The site on this target, a Suppressor of fused-like domain-containing protein from Actinomycetes, poses a problem of mixed chemistry. Nonpolar side chains lie among arginines, acidic residues and exposed backbone, spread over strands, a helix and loops. A binder has to cover the greasy parts without leaving the polar groups short of partners. The structures and outcomes here all reflect how a prediction model sees the interface, and none is a laboratory measurement.

Target sequence: MTEQALDEHLTRFLGQGRRVTDVGGVEIWRHERPEYVTFATHGLSSQPITAVYPQELVCSVEHGQDGAALHLVRATLEIVEENRRGVVNNQVIRNNQPLLADTDITGVLVGGHPYLDDFDVIFGADRKVLVELMTLIPLTSGEVARSTSTGVDALLDHLEDTDPPLLNVQRTSAT

Starting design, a 65-residue minibinder: MPIEITENSEISADYFDWLKPGEYEWVVIDEDGKKYRVTVIVSNEDGKRIAKFIYDGKEKEVILK

The predicted pose of the binder on its target:
Amino acid sequence: MTEQALDEHLTRFLGQGRRVTDVGGVEIWRHERPEYVTFATHGLSSQPITAVYPQELVCSVEHGQDGAALHLVRATLEIVEENRRGVVNNQVIRNNQPLLADTDITGVLVGGHPYLDDFDVIFGADRKVLVELMTLIPLTSGEVARSTSTGVDALLDHLEDTDPPLLNVQRTSAT
Amino acid sequence: MPIEITENSEISADYFDWLKPGEYEWVVIDEDGKKYRVTVIVSNEDGKRIAKFIYDGKEKEVILK
């Protein structure tokens, strides 16, 4: 039941999908639309993890950056499964080193999808939340530093003001 | 570029373009839904990023972007 609703929702918003790999019994699918590609988990929402709502992980990137999104989803999924604890909105997952080879991406912001309306929650009967879609947004070292020094709310305001190409993992921090 | 793992399964080398050097366990899923565990070793050698795919005692190697 939840699997069918998830499948329909992801296809509607992210385009046709195909299964790419499996991590710990959770599938990762690639969805393609004209504007970008998205990797999403299928089955994390059925796992016994601590979370406000059942959740799946999502990462969208510019065309040609498939491996970056796939790695970020895969790495985050492994952490969630190991800890048995889901990610939360406005969480910043950070590292001292780049997360992706030859990029300035040193962290991930968890939140709603930056470019889709009505995507982030799948409702079932009686407006009950069936699944929350937790989008992973790659962050540059400067953006991670901003979240640490000024807090996540200030980072979010900064991103809104500067409107950087959030789906481009090869973007650089504004200095 | 597809890398053949078995006669009926392959993996896109593009999926490894952004991985840092290290050893990764990867699940490849064939046309029938059968799953195969492949070891992927990403390394930097002589200024080149290399992915080595190891399955069933056999190795395949590609240069990553």
């Amino acid at each position: 039941m939840t699997e069918q609703a998830l499948d329909e929702h992801l296809t509607r918003f992210l385009g046709q999908g195909r299964r790419v790999t499996d991590v710990g019994g959770v599938e990762i699918w690639r969805h393609e639309r004209p504007e970008y590609v998205t990797f999403a988990t299928h089955g994390l929402s059925s796992q016994p993890i601590t979370a406000v709502y059942p959740q799946e992980l999502v990462c969208s990137v510019e065309h040609g950056q498939d491996g970056a999104a796939l790695h970020l989803v895969r790495a985050t999924l492994e952490i969630v499964e190991e800890n048995r604890r889901g990610v939360v909105n406005n969480q910043v997952i950070r590292n001292n080193q780049p997360l992706l080879a030859d990029t300035d991406i040193t962290g991930v912001l968890v939140g709603g999808h930056p470019y889709l309306d009505d995507f982030d929650v799948i409702f079932g009967a009686d407006r009950k939340v069936l699944v929350e879609l937790m989008t992973l947004i790659p962050l540059t070292s400067g953006e991670v530093a901003r979240s640490t020094s000024t807090g996540v709310d200030a980072l979010l305001d900064h991103l809104e003001d500067t409107d950087p190409p959030l789906l481009n993992v090869q973007r650089t921090s504004a200095t | 570029m597809p890398i053949e793992i078995t006669e009926n399964s392959e993996i896109s080398a593009d999926y490894f373009d952004w991985l840092k050097p290290g050893e990764y366990e990867w699940v490849v899923i064939d046309e029938d839904g059968k799953k195969y565990r492949v070891t992927v070793i990403v390394s930097n050698e002589d200024g080149k990023r290399i992915a080595k795919f190891i399955y069933d005692g056999k190795e395949k190697e590609v240069i990553l972007k």

In one binder loop, Tyr15 lies against the target's Val20, Phe39, Asp66 and Leu70, while Trp18 sits between the target's helix and neighboring loops. A binder strand carrying Glu25, Trp26, Val27 and Ile29 meets the target's Arg74 and its strand from Arg19 to Asp22. Each trial mutates the template, meaning the best design so far, and is compared with it.

## Trial 1: I29V

I29V is predicted to impair binding. Binder Ile29 rests against the target's Arg19 and Thr21, and valine keeps both partners. The contacts alone do not explain the loss, though a side chain shorter by one carbon may cover them less fully. The template keeps isoleucine.

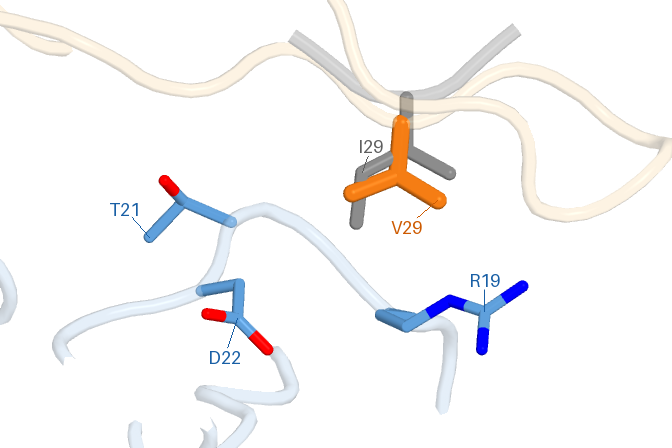
I29V, with the old side chain in gray, the new one in orange, and target residues Arg19, Thr21 and Asp22 in blue. Only one of the repeated predictions is pictured each time, with dashes for its possible hydrogen bonds; the text follows the consensus of the predictions, so the two can differ.

## Trial 2: K35R

K35R leaves predicted binding about the same. Lys35, on the binder's fourth strand, forms a salt bridge with target Asp22. Arginine keeps it and adds another to target Glu27, but also approaches the positive charge of target Arg19. Attraction and repulsion may cancel, and lysine stays.

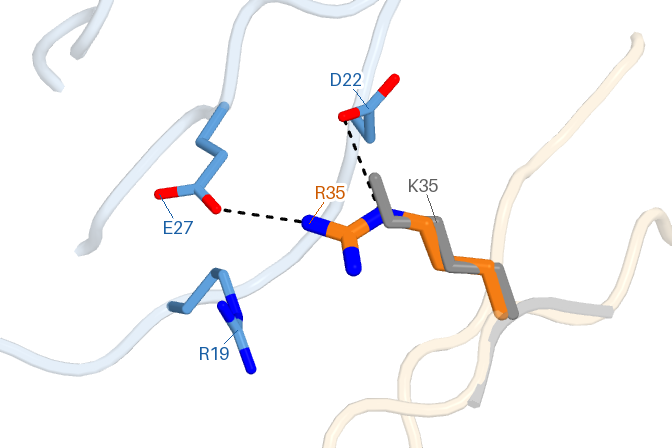
K35R beside target residues Arg19, Asp22 and Glu27.

## Trial 3: V27F

The calculation strongly disfavors V27F. The backbone of this binder strand position still hydrogen-bonds to target Thr21, but valine's packing against target Asp22 is lost. A compact, beta-branched side chain suits a strand, and the much larger ring probably cannot settle into the same space.

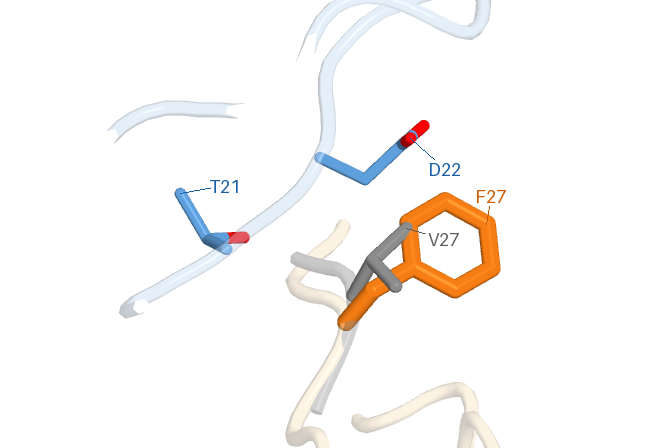
V27F with target residues Thr21 and Asp22.

## Trial 4: W18Q/L19D

W18Q/L19D is predicted to impair binding severely. In the template's loop, Trp18 touches the target's Gly64, Gln65, Gly67, Ala68, Leu100 and Val169, while Leu19 leans on target His71. The variant cannot be placed reliably, so its contacts are unknown. Losing so much nonpolar surface is a plausible cause, but the pair does not reveal each mutation's share.

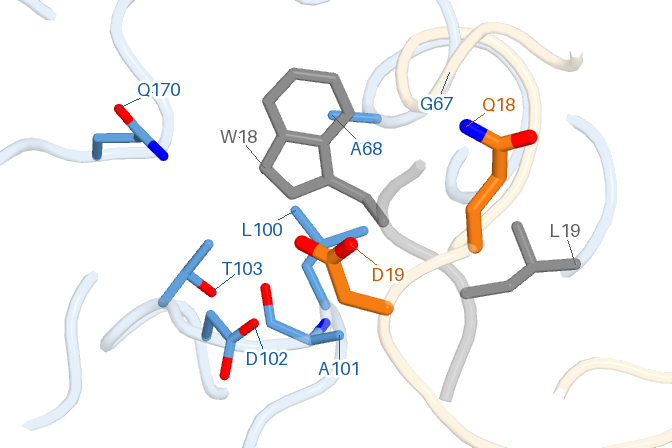
W18Q/L19D laid onto the template's pose, near target residues Gly67, Ala68, Leu100 and Ala101.

## Trial 5: W18M

W18M is heavily disfavored by the calculation. Methionine retains the main-chain hydrogen bond to target Ala101 and still meets Gln65, Ala68 and Val169, but gives up the target's Gly64, Gly67 and Leu100. The binder shifts, and its Lys20 comes off target Ala101. A flexible hydrophobic chain seems a poor substitute for a broad, rigid ring.

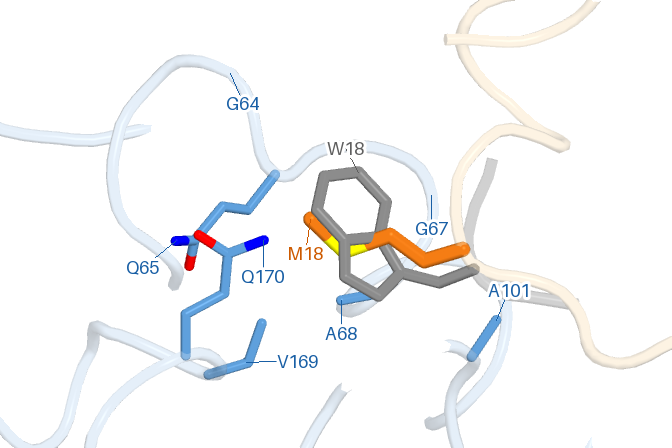
W18M among target residues Gly64, Gln65, Gly67, Ala68, Ala101 and Val169.

## Trial 6: R49F

R49F is predicted to impair binding greatly. Arg49, on the binder's fifth strand, only grazes the target's Ala101 and Asp102, yet phenylalanine leaves the binder without a dependable pose. Such light contact does not account for the effect. A positive charge near Asp102 may matter, or arginine may support the binder's own fold.

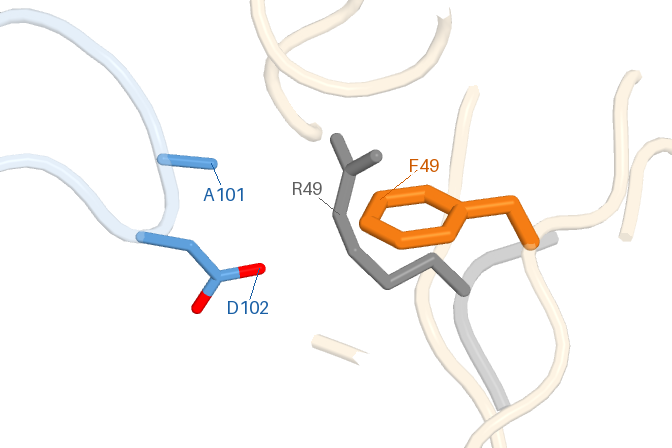
R49F superimposed on the template's pose, with target residues Ala101 and Asp102.

## Trial 7: D14P

The calculation disfavors D14P by a wide margin. Aspartate and proline alike merely brush target Gly67 from this binder loop. Binder Arg49 even gains packing on target Ala101 and a salt bridge to target Asp102, so the contacts offer no explanation. Proline restricts the backbone and lacks an amide hydrogen, which could disturb the loop that presents the binder's Tyr15 and Trp18.

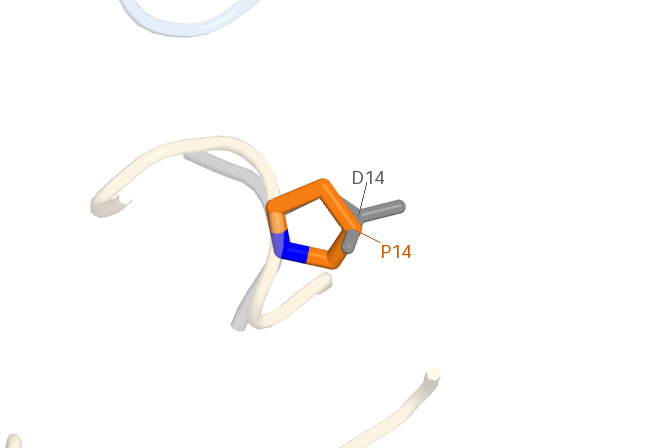
D14P, with no target residue near enough to be drawn.

## Trial 8: L19R/R49E

L19R/R49E is predicted to impair binding sharply. It puts a charge where binder Leu19 lies against target His71, and reverses the charge of binder Arg49 near target Asp102. No trustworthy pose emerges. Lost nonpolar packing and repulsion between acids are both possible, and this trial cannot separate them.

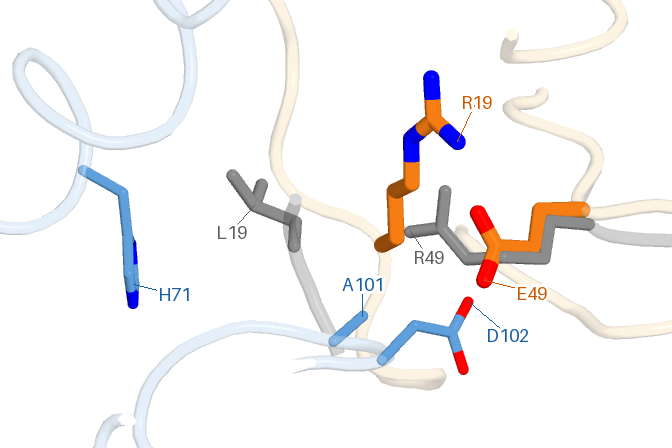
L19R/R49E laid onto the template's pose, beside target residues His71, Ala101 and Asp102.

## Trial 9: D14N/E25D

D14N/E25D makes little difference to the calculation. In the binder loop, Asn14 skims target Gly67, as aspartate does, and also Asp66. On the binder strand, Asp25 keeps the hydrogen bond to target Arg74, which comes from the backbone and need not depend on side-chain length. Neither mutation is carried forward.

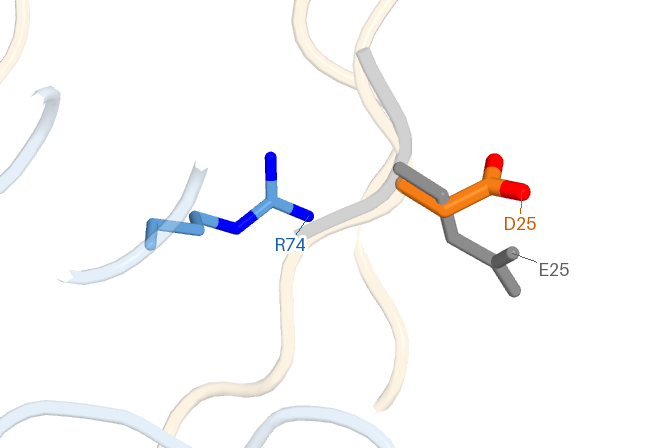
The E25D mutation of this pair, with target residue Arg74.

## Trial 10: W18V

W18V is strongly disfavored by the calculation. Valine preserves the backbone bond to target Ala101 and touches Gly67 and Leu100, but no longer reaches the target's Gly64, Gln65, Ala68 or Val169. Binder Lys20 again loses its packing on Ala101. Valine and methionine each cover only part of tryptophan's footprint, which suggests that this position needs a side chain able to span the hollow.

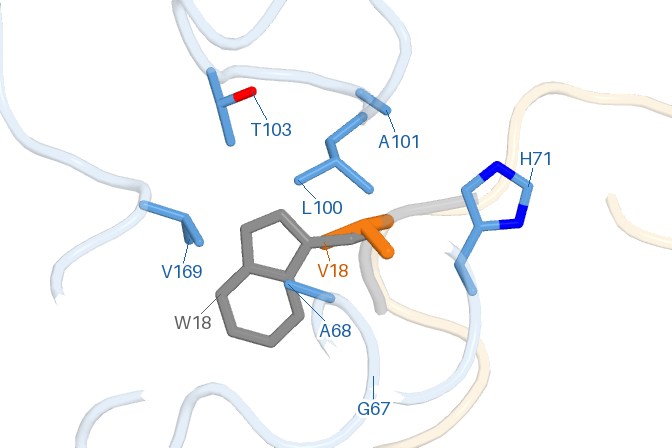
W18V among target residues Gly67, Ala68, Leu100, Ala101 and Val169.

## Trial 11: I29Q

I29Q is predicted to impair binding severely. Glutamine adds a hydrogen bond to target Arg19 but loses the packing on target Thr21, and binder Val27 stops resting on target Asp22. The new polar bond apparently does not repay the lost nonpolar contact. Together with I29V, this points to a need for isoleucine's hydrophobic bulk.

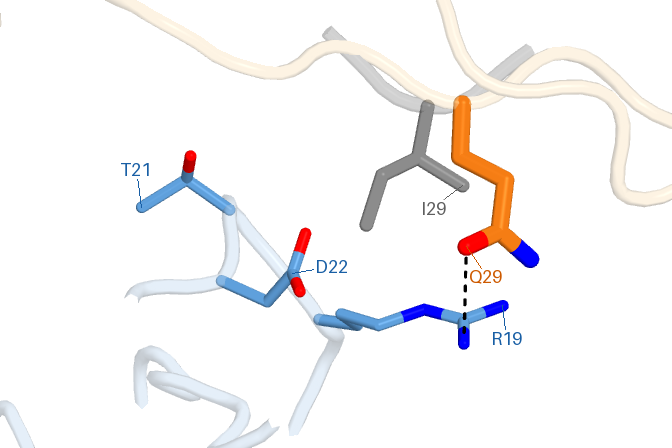
I29Q with target residues Arg19, Thr21 and Asp22.

## Trial 12: Y15F

The calculation disfavors Y15F. The binder's ring still lies against the target's Val20, Phe39, Asp66 and Leu70, but without its hydroxyl it cannot hydrogen-bond to target Arg18. The polar tip of tyrosine therefore seems useful in this template, where a nonpolar patch borders charged residues.

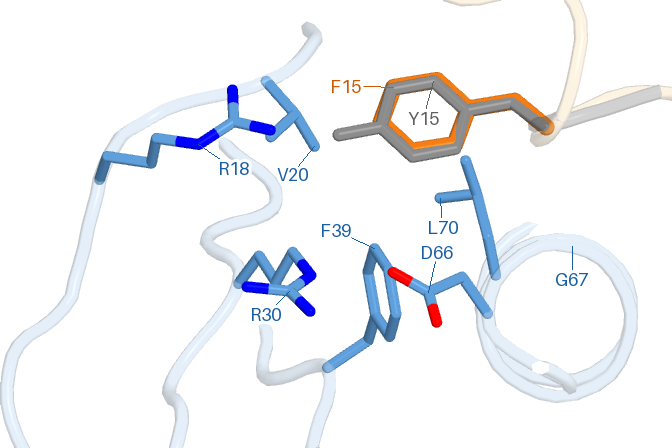
Y15F with target residues Arg18, Val20, Phe39, Asp66 and Leu70.

## Trial 13: K20V/W26D

K20V/W26D is predicted to impair binding greatly. Binder Val20 stays against target Ala101 but loses lysine's hydrogen bond to the backbone of target Pro98. Binder Asp26 trades tryptophan's packing on the target's Thr21, Leu70 and Arg74 for a hydrogen bond to Thr21 and a salt bridge to Arg74.

Elsewhere, binder Glu25 loses its backbone bond to target Arg74, while binder Trp18 picks up the target's Thr103 and Gln170. The new contacts seem not to make up for those lost, though neither mutation can be blamed alone.

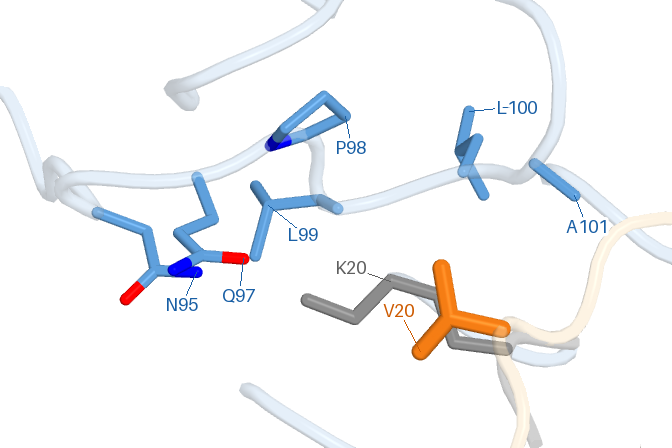
The K20V mutation of this pair, near target residues Gln97, Pro98, Leu99, Leu100 and Ala101.

## Trial 14: Y15L

Y15L is disfavored by the calculation. Leucine keeps contact with target Leu70, and its backbone gains a hydrogen bond to target His71. It loses the bond to target Arg18 and the packing on the target's Val20, Phe39 and Asp66. Like phenylalanine it lacks the hydroxyl, which may be their common weakness. The starting design remains the template.

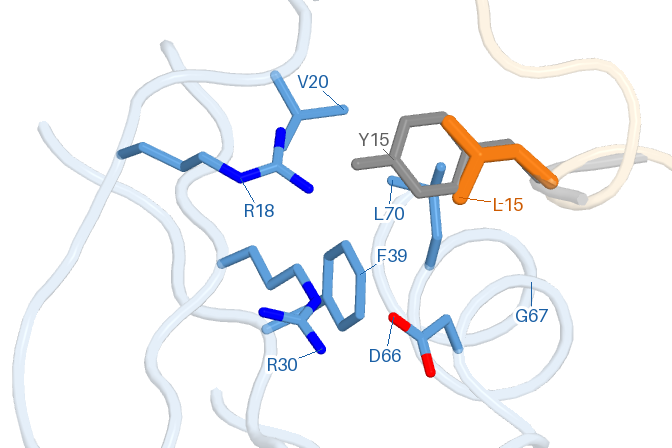
Y15L with target residues Arg18, Val20, Phe39, Asp66 and Leu70.

## Trial 15: Y15L/W18Y

With Y15L/W18Y, predicted binding is essentially unchanged. Binder Leu15 touches only the target's Phe39 and Leu70. Binder Tyr18 keeps most of tryptophan's contacts, exchanges target Gly64 for Thr103, and hydrogen-bonds to target Gln170. Since Y15L alone is disfavored, W18Y appears to offset its cost. The pair is not adopted.

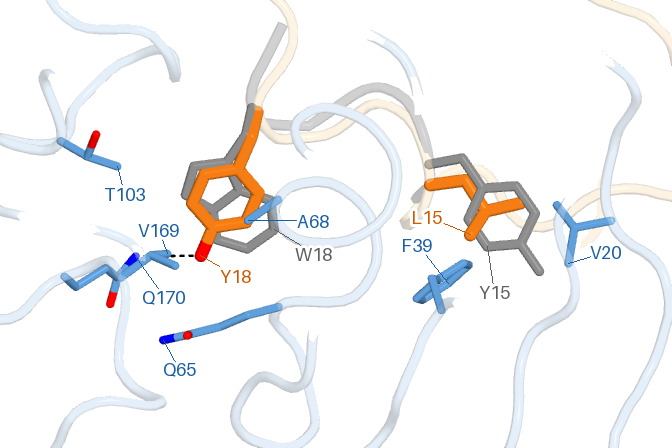
Y15L/W18Y among target residues Val20, Phe39, Gln65, Ala68, Thr103, Val169 and Gln170.

## Trial 16: W18Y

W18Y is predicted to improve binding. Like tryptophan, tyrosine spans the target's Gln65, Gly67, Ala68, Leu100 and Val169 and holds the backbone bond to Ala101. It gives up target Gly64 and gains Thr103. The hydrogen bond to target Gln170 is absent here, so the benefit more likely comes from how the ring fits. This variant becomes the template.

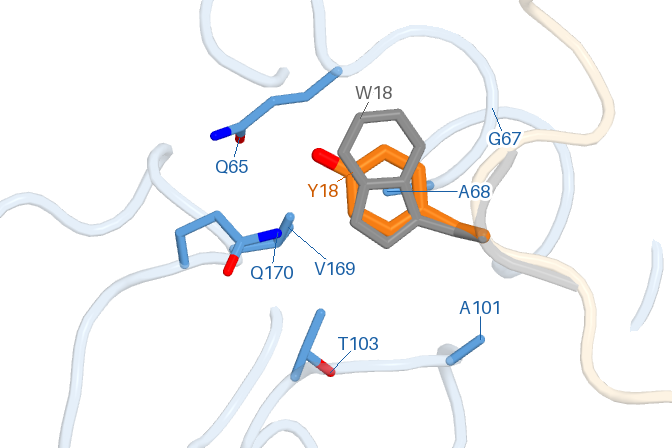
W18Y among target residues Gln65, Gly67, Ala68, Ala101, Thr103, Val169 and Gln170.

## Trial 17: E25D

The calculation is indifferent to E25D. The shorter acid retains both the charge and the binder's backbone hydrogen bond to target Arg74, so the interface has little to gain or lose. The template keeps Glu25.

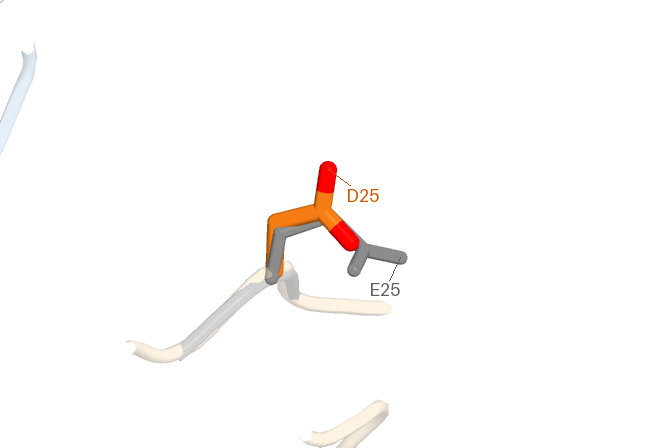
E25D, with no target residue close enough to appear.

## Trial 18: W26Y/V28L

W26Y/V28L is favored by the calculation. On the binder strand, Tyr26 stays against target Arg74 but lets go of Thr21 and Leu70. Binder Leu28 lightly meets the target's Val20 and Thr21, whereas valine has no steady contact.

The binder loop adjusts too. Asp14 forms a main-chain hydrogen bond with target Gly67, Tyr18 bonds to target Gln170, and Tyr15 gains packing on target Arg30 while losing its bond to Arg18. The benefit may lie in this wider resettling, and neither mutation can take the credit alone. Both join W18Y in the template.

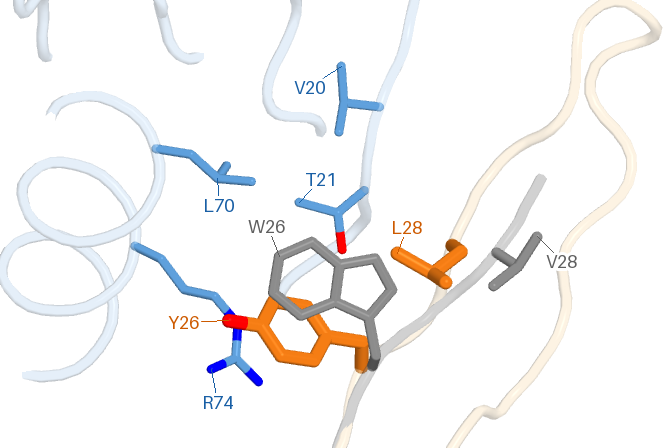
W26Y/V28L with target residues Val20, Thr21, Leu70 and Arg74.

## Trial 19: E25D

On the updated template, E25D has no appreciable effect on predicted binding. With tyrosine now its neighbor, binder residue 25 still bonds to target Arg74 through its backbone, whichever acid it carries. The mutation is not kept.

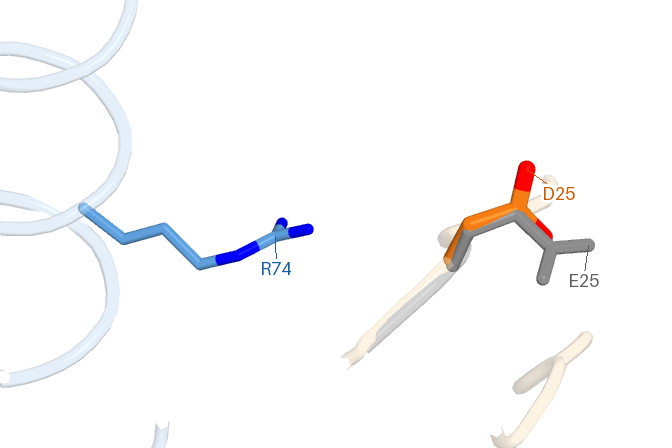
E25D beside target residue Arg74.

## The final design

The best design carries W18Y/W26Y/V28L. It is predicted to bind better than the starting design, and its interface is modelled with confidence.

Final sequence: MPIEITENSEISADYFDYLKPGEYEYVLIDEDGKKYRVTVIVSNEDGKRIAKFIYDGKEKEVILK

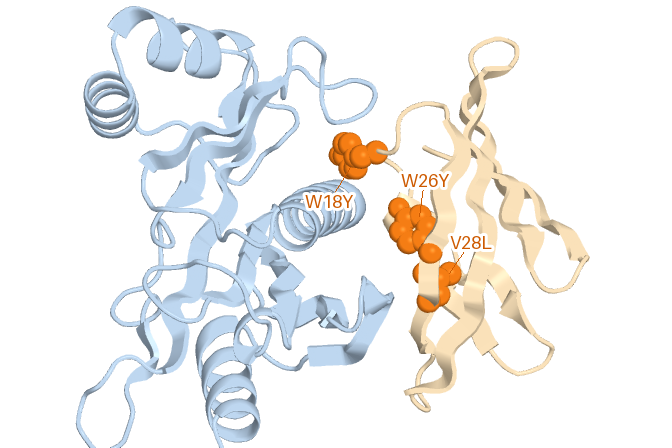
The whole final complex, with the target in pale blue, the binder in pale orange, and the side chains that differ from the start as orange spheres.

## What the predictions favor

The predictions favor a binder loop with aromatic residues at positions 15 and 18. Position 18 appears to need a flat ring that reaches from the target's helix to Leu100 and Val169 while its backbone pairs with target Ala101. Tyrosine does best, tryptophan comes next, and methionine and valine fall far behind. At position 15, tyrosine is preferred to phenylalanine or leucine on the target's Val20, Phe39 and Leu70, although the final design does without its bond to Arg18. Binder Leu19 and Lys20 complete the loop's contacts, but are changed only in pairs, so their individual importance is uncertain.

Along the binder strand, the calculation prefers nonpolar, beta-branched Val27 and Ile29, whose backbones pair with the target's Asp22 and Val20 in the final model. Binder Tyr26 against target Arg74 is favored in combination with Leu28. There is more freedom at binder position 25, where either acid serves, and at 35, where lysine or arginine can meet target Asp22.

The mutations to avoid in the binder, by these predictions, are proline at 14, a bulky ring at 27, and a smaller or polar residue at 29. Binder Arg49 is also best retained despite its faint contact. Every variant that replaces a hydrophobic interface residue with an amide or a charge is strongly disfavored, even when it gains a hydrogen bond or a salt bridge.